Researcher: The target is the UPF0102 protein C4562_06755 from an Actinomycetota bacterium: MINKELGKQGEAMACLLLKRQGFSILCRNYANRIGEIDVIAKKGNTLVFCEVKTRNNTNYGQPFEAVSSHKQKTINRLALMFLQRHPELLDYEIRFDVVSILFNGKKHNIFHIENAF
The starting nanobody, numbered sequentially along its chain, is: EVQLQASGGGFVQPGGSLRLSCAASGATSSIDTAGWFRQAPGKEREFVSAIVIFLGERHYYADSVKGRFTISRDNSKNTVYLQMNSLRAEDTATYYCAWLAAISPNQYYLYWGQGTQVTVSS

Modeller: Every structure and every change in binding here is a computational prediction, unconfirmed by measurement.

Researcher: In the binder's CDR3, N106 makes a backbone-to-backbone hydrogen bond with target H112, and Y109 rests against target K107 and N109. Is N106->G together with Y109->E bad news for predicted binding?

Modeller: Yes, very bad news. The mutant has no reliable placement on the target, so its contacts cannot say which mutation is responsible.

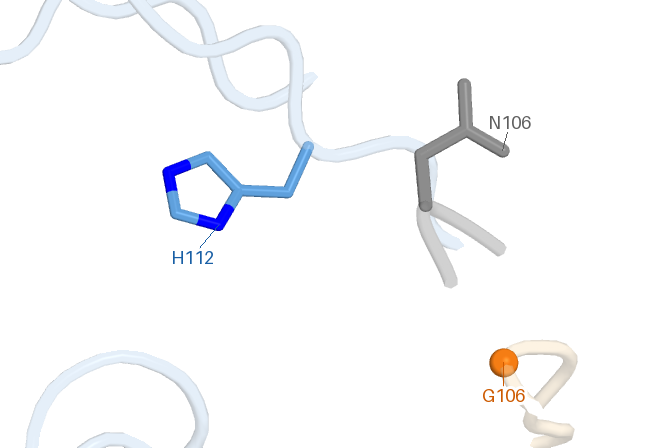
N106->G overlaid on the parent pose near target H112, with the old side chain gray, the new one orange and target residues blue. Dashes in these pictures mark polar contacts in a single prediction; the text follows the consensus of the predictions, so the two can differ.

Researcher: Is the interaction likely to be reinforced by Y109->R, replacing that ring beside target K107 and N109?

Modeller: No, it is likely to be severely undermined. Again no convincing pose emerges. A positive arginine may be repelled by the target's K107.

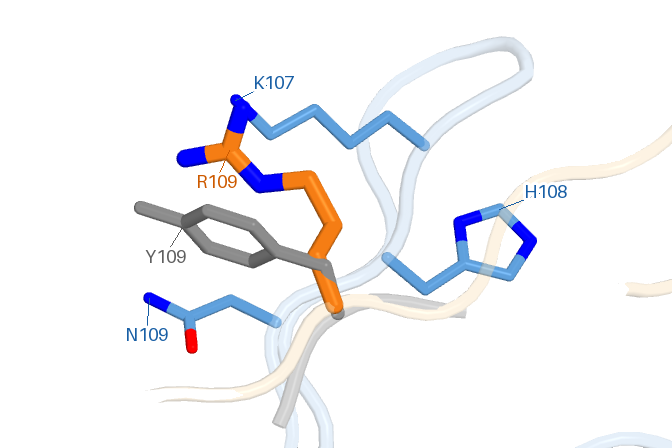
Y109->R overlaid on the parent pose, with target K107, H108 and N109.

Researcher: How would binding shift with N106->G alone, at the backbone link to target H112?

Modeller: It would likely weaken. The binder settles in another pose, where G106 only grazes target N76. Glycine can still form backbone hydrogen bonds, but its flexibility may loosen the stretch of CDR3 that pairs with the target's strand.

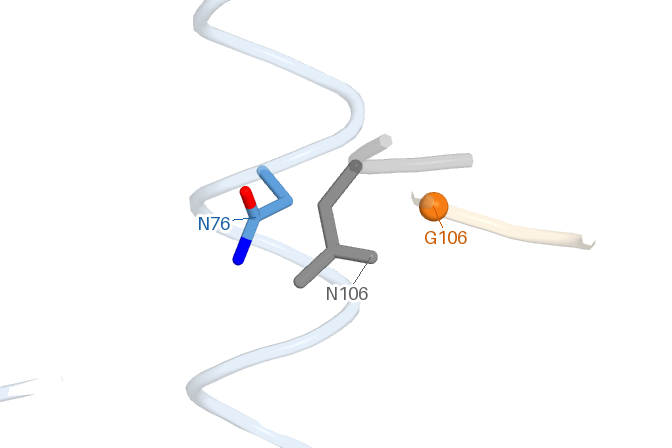
N106->G near target N76, with the parent binder overlaid on the new pose.

Researcher: In CDR2, F54 lies against R20 on a target helix. Does F54->Y reduce the predicted affinity?

Modeller: Yes, sharply. The binder moves, and Y54 ends up against target M81 and Q84. The contacts do not explain why one added hydroxyl has such an effect.

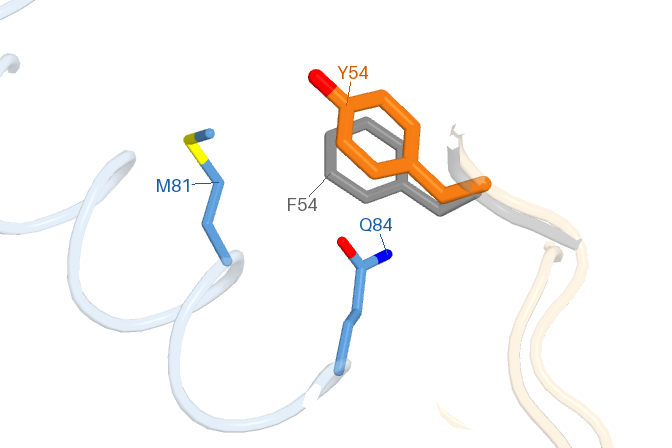
F54->Y with target M81 and Q84, the parent binder overlaid on the new pose.

Researcher: Is Y109->E by itself bad news, given the tyrosine's contacts with target K107 and N109?

Modeller: Yes, the prediction is much worse, with no dependable pose. Glutamate ought to suit a neighboring lysine, but this parent sequence may rely on the ring's contacts to stay in place.

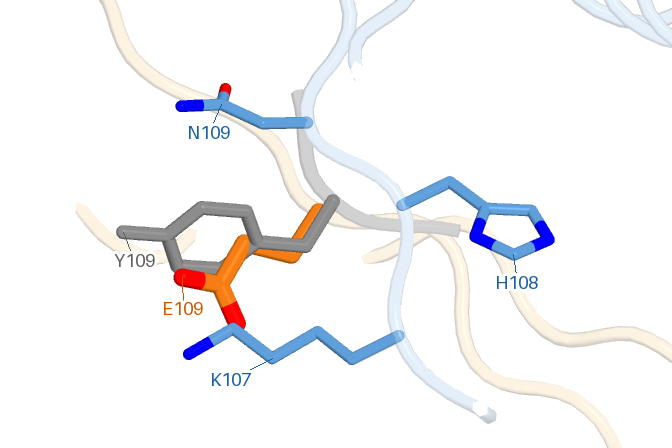
Y109->E overlaid on the parent pose, with target K107, H108 and N109.

Researcher: Binder F54 touches target R20, while L110 in CDR3 touches target M13 and bonds to H108 backbone to backbone. Is the interaction likely to be reinforced by F54->H with L110->F?

Modeller: Yes, likely greatly reinforced, and this becomes the parent sequence. H54 stays against R20 and adds a hydrogen bond to it. F110 keeps the backbone bond and spreads across target M13, L16, H108 and I110. Binder F37 and F47 pick up target A12 and K19 respectively, though binder W112 loses H108. The larger ring plausibly fills a mostly nonpolar patch between helix and strand, but the credit cannot be divided between the mutations.

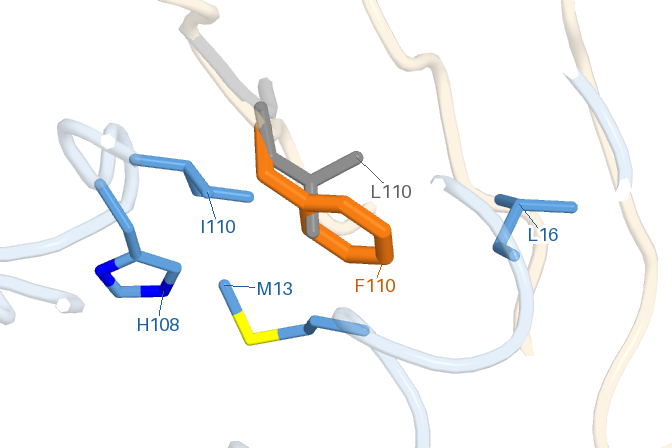
L110->F among target M13, L16, H108 and I110.

Researcher: Y108 in CDR3 lies on target L17 and R20, hydrogen-bonds to Q21, and pairs with the backbone of I110. How would binding shift with Y108->S?

Modeller: It would probably stay about level, so the tyrosine remains. Serine keeps only the backbone bond, and binder Y60 loses its bond to target K19. Backbone pairing may matter more here than the side chain.

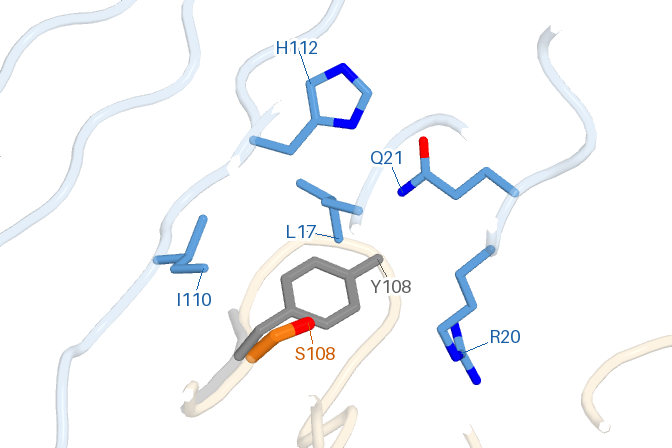
Y108->S with target L17, R20, Q21 and I110.

Researcher: Does Y108->F at that same site, combined with Y111->F where CDR3 touches target K107, reduce the predicted affinity?

Modeller: Yes, by a lot. Both rings keep their packing, but the bond to Q21 goes, as does binder R58's bond to the backbone of target K19. Serine also gives up Q21 with little consequence, so the size of this drop is unexplained, and neither mutation can be singled out.

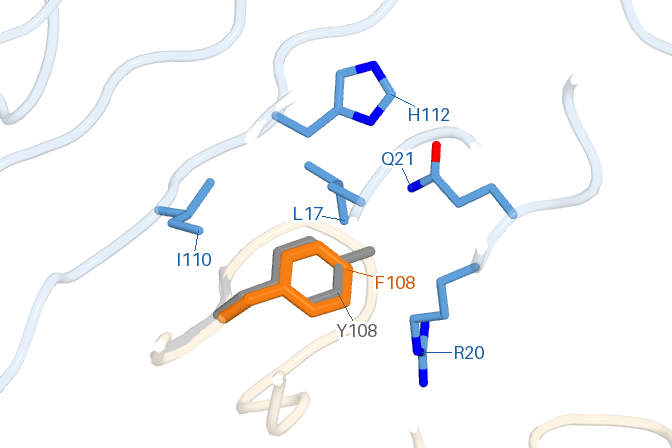
Y108->F with target L17, R20, Q21 and I110.

Researcher: V52 in CDR2 touches target R20, and Y109 still meets target K107 and N109. Is V52->R with Y109->F bad news?

Modeller: Yes, binding is predicted to weaken. F109 keeps the tyrosine's contacts. R52 bonds to the backbone of R20 but puts two positive charges close together. Binder H54 loses R20, and T33 loses target L16. Repulsion and crowding are plausible causes, though the arginine is not tested alone.

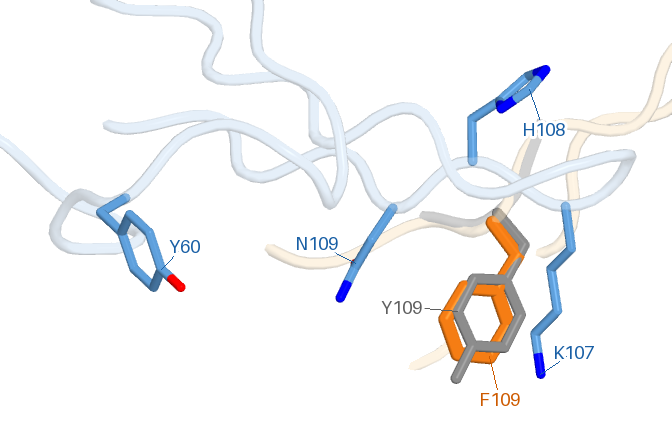
Y109->F with target K107, H108 and N109.

Researcher: Binder F110 covers target M13, L16, H108 and I110. Is the interaction likely to be reinforced by F110->W?

Modeller: No, it is likely to be badly undermined, and the mutant finds no trustworthy pose. Tryptophan's double ring may be too large for the space between helix and strand.

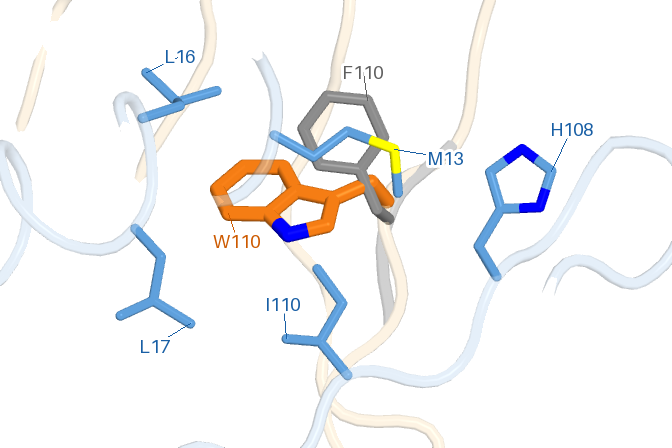
F110->W overlaid on the parent pose, with target M13, L16, H108 and I110.

Researcher: With H54 and F110 now present, how would binding shift if Y109->E replaced the ring against target K107 and N109?

Modeller: It would probably strengthen, and this is the new parent sequence. E109 forms a salt bridge with K107, and binder W112 regains target H108. Binder T33 loses target R20, F47 loses K19, and Y60 loses its bond to K19. The same mutation is very damaging in the starting sequence, so H54 and F110 may hold the binder steadily enough for the charge pair to pay off.

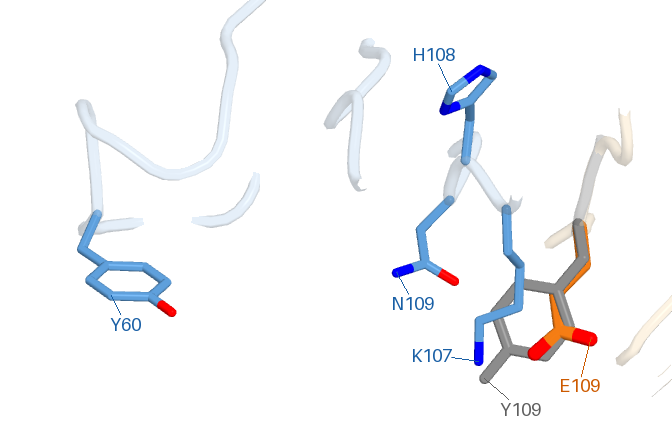
Y109->E with target K107, H108 and N109.

Researcher: Binder H54 hydrogen-bonds to target R20, and F110 now contacts target M13, H108 and I110. Does H54->Y with F110->L reduce the predicted affinity?

Modeller: Yes, steeply. The binder relocates, with Y54 on target M81 and Q84 and L110 on target L90. Tyrosine at 54 reaches those same residues in the earlier single mutant, which makes it a suspect, although the smaller leucine may contribute.

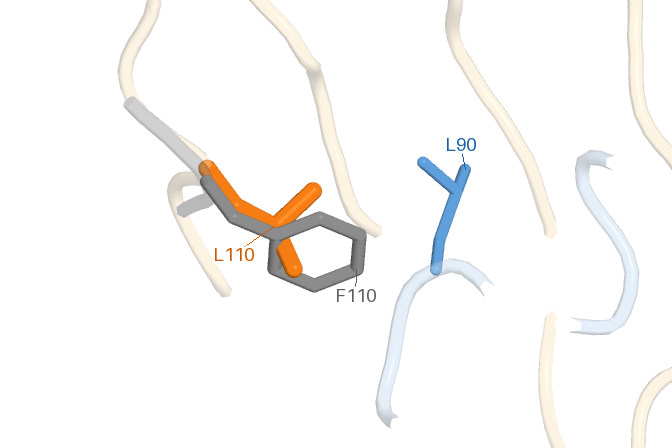
F110->L near target L90, with the parent binder overlaid on the new pose.

Researcher: Is F110->Y bad news for that contact with target M13, H108 and I110?

Modeller: Yes, predicted binding falls a long way. Y110 keeps those contacts and its backbone bond, but binder W112 loses its backbone bond to target K106. The hydroxyl may fit poorly in this largely nonpolar space and disturb the neighboring strand pairing.

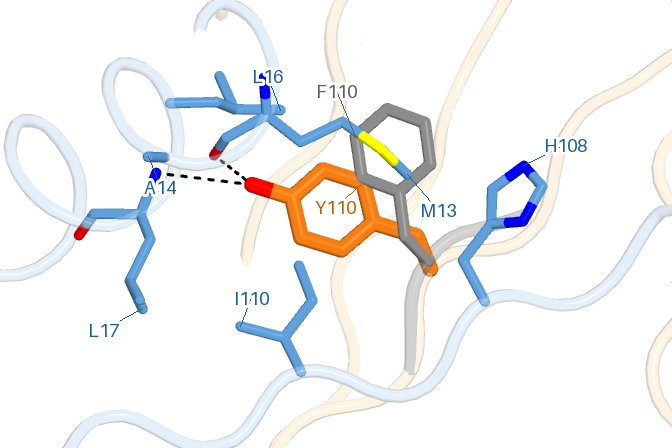
F110->Y with target M13, L16, H108 and I110.

Researcher: Binder E109 has its salt bridge to target K107. Is the interaction likely to be reinforced by E109->D?

Modeller: No, likely left much as it is, and glutamate stays. Aspartate preserves the bridge and adds a hydrogen bond to target N109. Either acid seems able to reach the lysine.

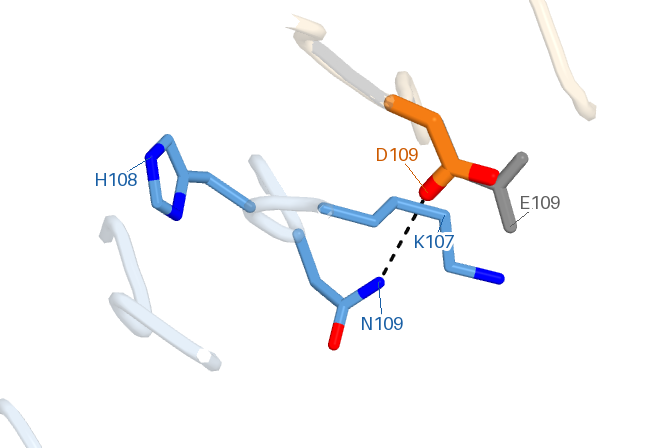
E109->D with target K107, H108 and N109.

Researcher: How would binding shift with H54->R, at the hydrogen bond to target R20, plus F110->L, against target M13, H108 and I110?

Modeller: It would likely weaken. R54 touches R20 without the hydrogen bond and brings a like charge next to it. L110 retains M13, I110 and the backbone bond but no longer packs against H108. Binder T33 and F47 recover target R20 and K19 respectively. Repulsion, reduced packing or both could explain the loss.

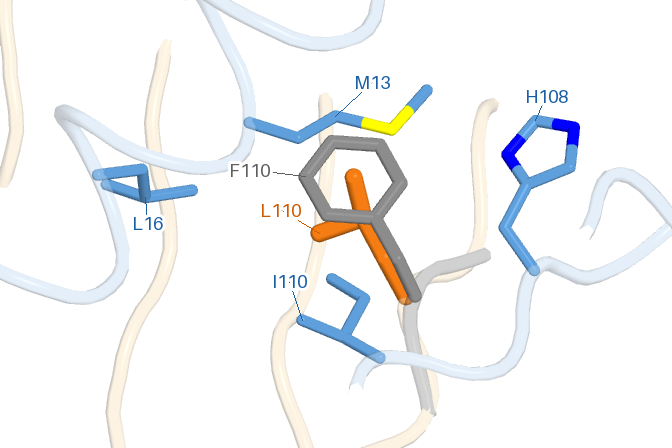
F110->L with target M13, L16, H108 and I110.

Researcher: Does F110->W, again at the M13 patch, reduce the predicted affinity when joined by Y111->F beside target K107?

Modeller: Yes, heavily, and no credible pose remains. Tryptophan alone does the same in the previous parent sequence, so its bulk may be explanation enough.

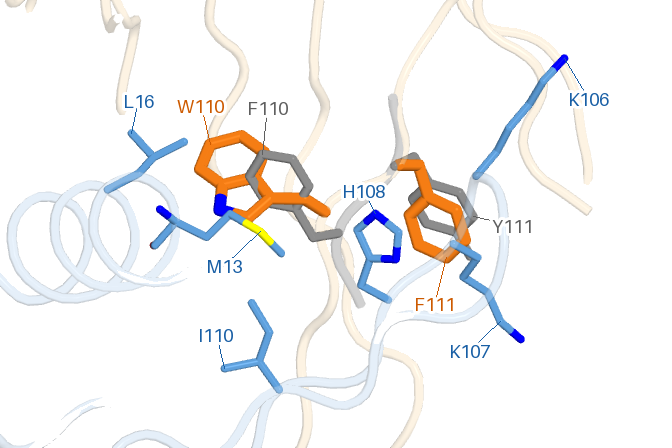
F110->W and Y111->F overlaid on the parent pose, with target M13, K107, H108 and I110.

Researcher: Binder E109 and Y111 both touch target K107, the glutamate through its salt bridge. Is E109->L with Y111->V bad news?

Modeller: No, the prediction is neither good nor bad, and the parent sequence stands. L109 only brushes target K107 and H108, while V111 still contacts K107. The binder's N-terminal E1 takes over the salt bridge, and L100 gains target L16, which may make up for the loss.

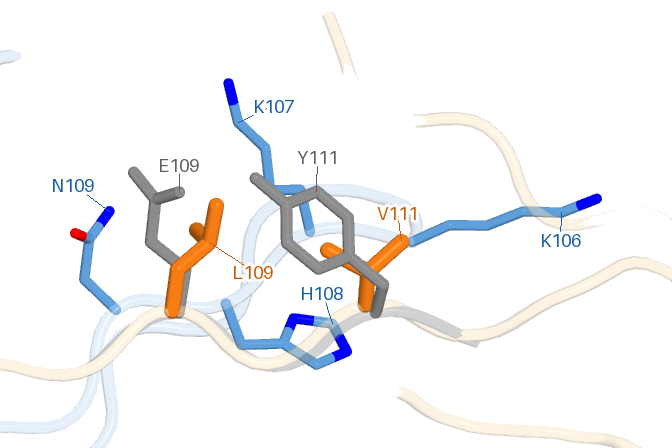
E109->L and Y111->V with target K106, K107, H108 and N109.

Researcher: Is the interaction likely to be reinforced by V52->W, where the binder's valine touches target R20?

Modeller: No, it is likely to be strongly undermined. W52 reaches target L16, K19 and R20, but binder R58 loses its bonds to the backbone of K19 and R20, and L100 loses R20. The bulky ring appears to gain contacts at its neighbors' expense.

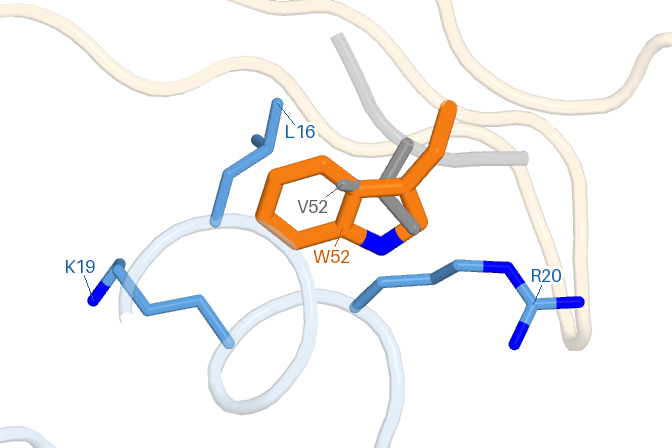
V52->W with target L16, K19 and R20.

Researcher: Which design comes out best overall?

Modeller: The one carrying F54->H, L110->F and Y109->E, which has a confidently modelled interface and is predicted to bind far better than the start: EVQLQASGGGFVQPGGSLRLSCAASGATSSIDTAGWFRQAPGKEREFVSAIVIHLGERHYYADSVKGRFTISRDNSKNTVYLQMNSLRAEDTATYYCAWLAAISPNQYEFYWGQGTQVTVSS

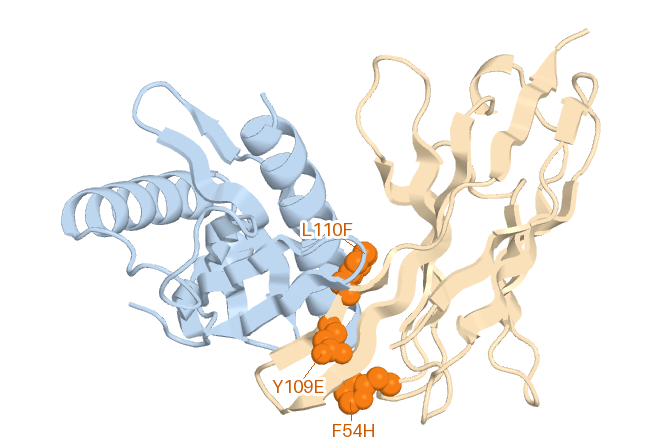
The final complex, with the target pale blue, the binder pale orange and side chains that differ from the start as orange spheres.

Researcher: What does this target want from a binder?

Modeller: The predictions favor a binder that pairs with the target's strand while covering the adjacent helix. Binder positions 106, 108, 110 and 112 form backbone bonds to target H112, I110, H108 and K106, respectively. Glycine at 106 is disfavored, while 108 tolerates serine in place of tyrosine. Position 110 does best with phenylalanine against target M13, H108 and I110, and poorly with tyrosine or tryptophan.

Target K107 favors a nearby acid. Glutamate or aspartate at binder 109 serves once H54 and F110 are present, whereas arginine there is predicted to harm the starting design.

Around target R20, the favored arrangement is binder D32 for a salt bridge, a compact valine at 52, histidine at 54, and R58 bonding to the helix backbone. The predictions argue against tryptophan at 52 and tyrosine at 54 and, less certainly because those mutations come in pairs, against arginine at either position.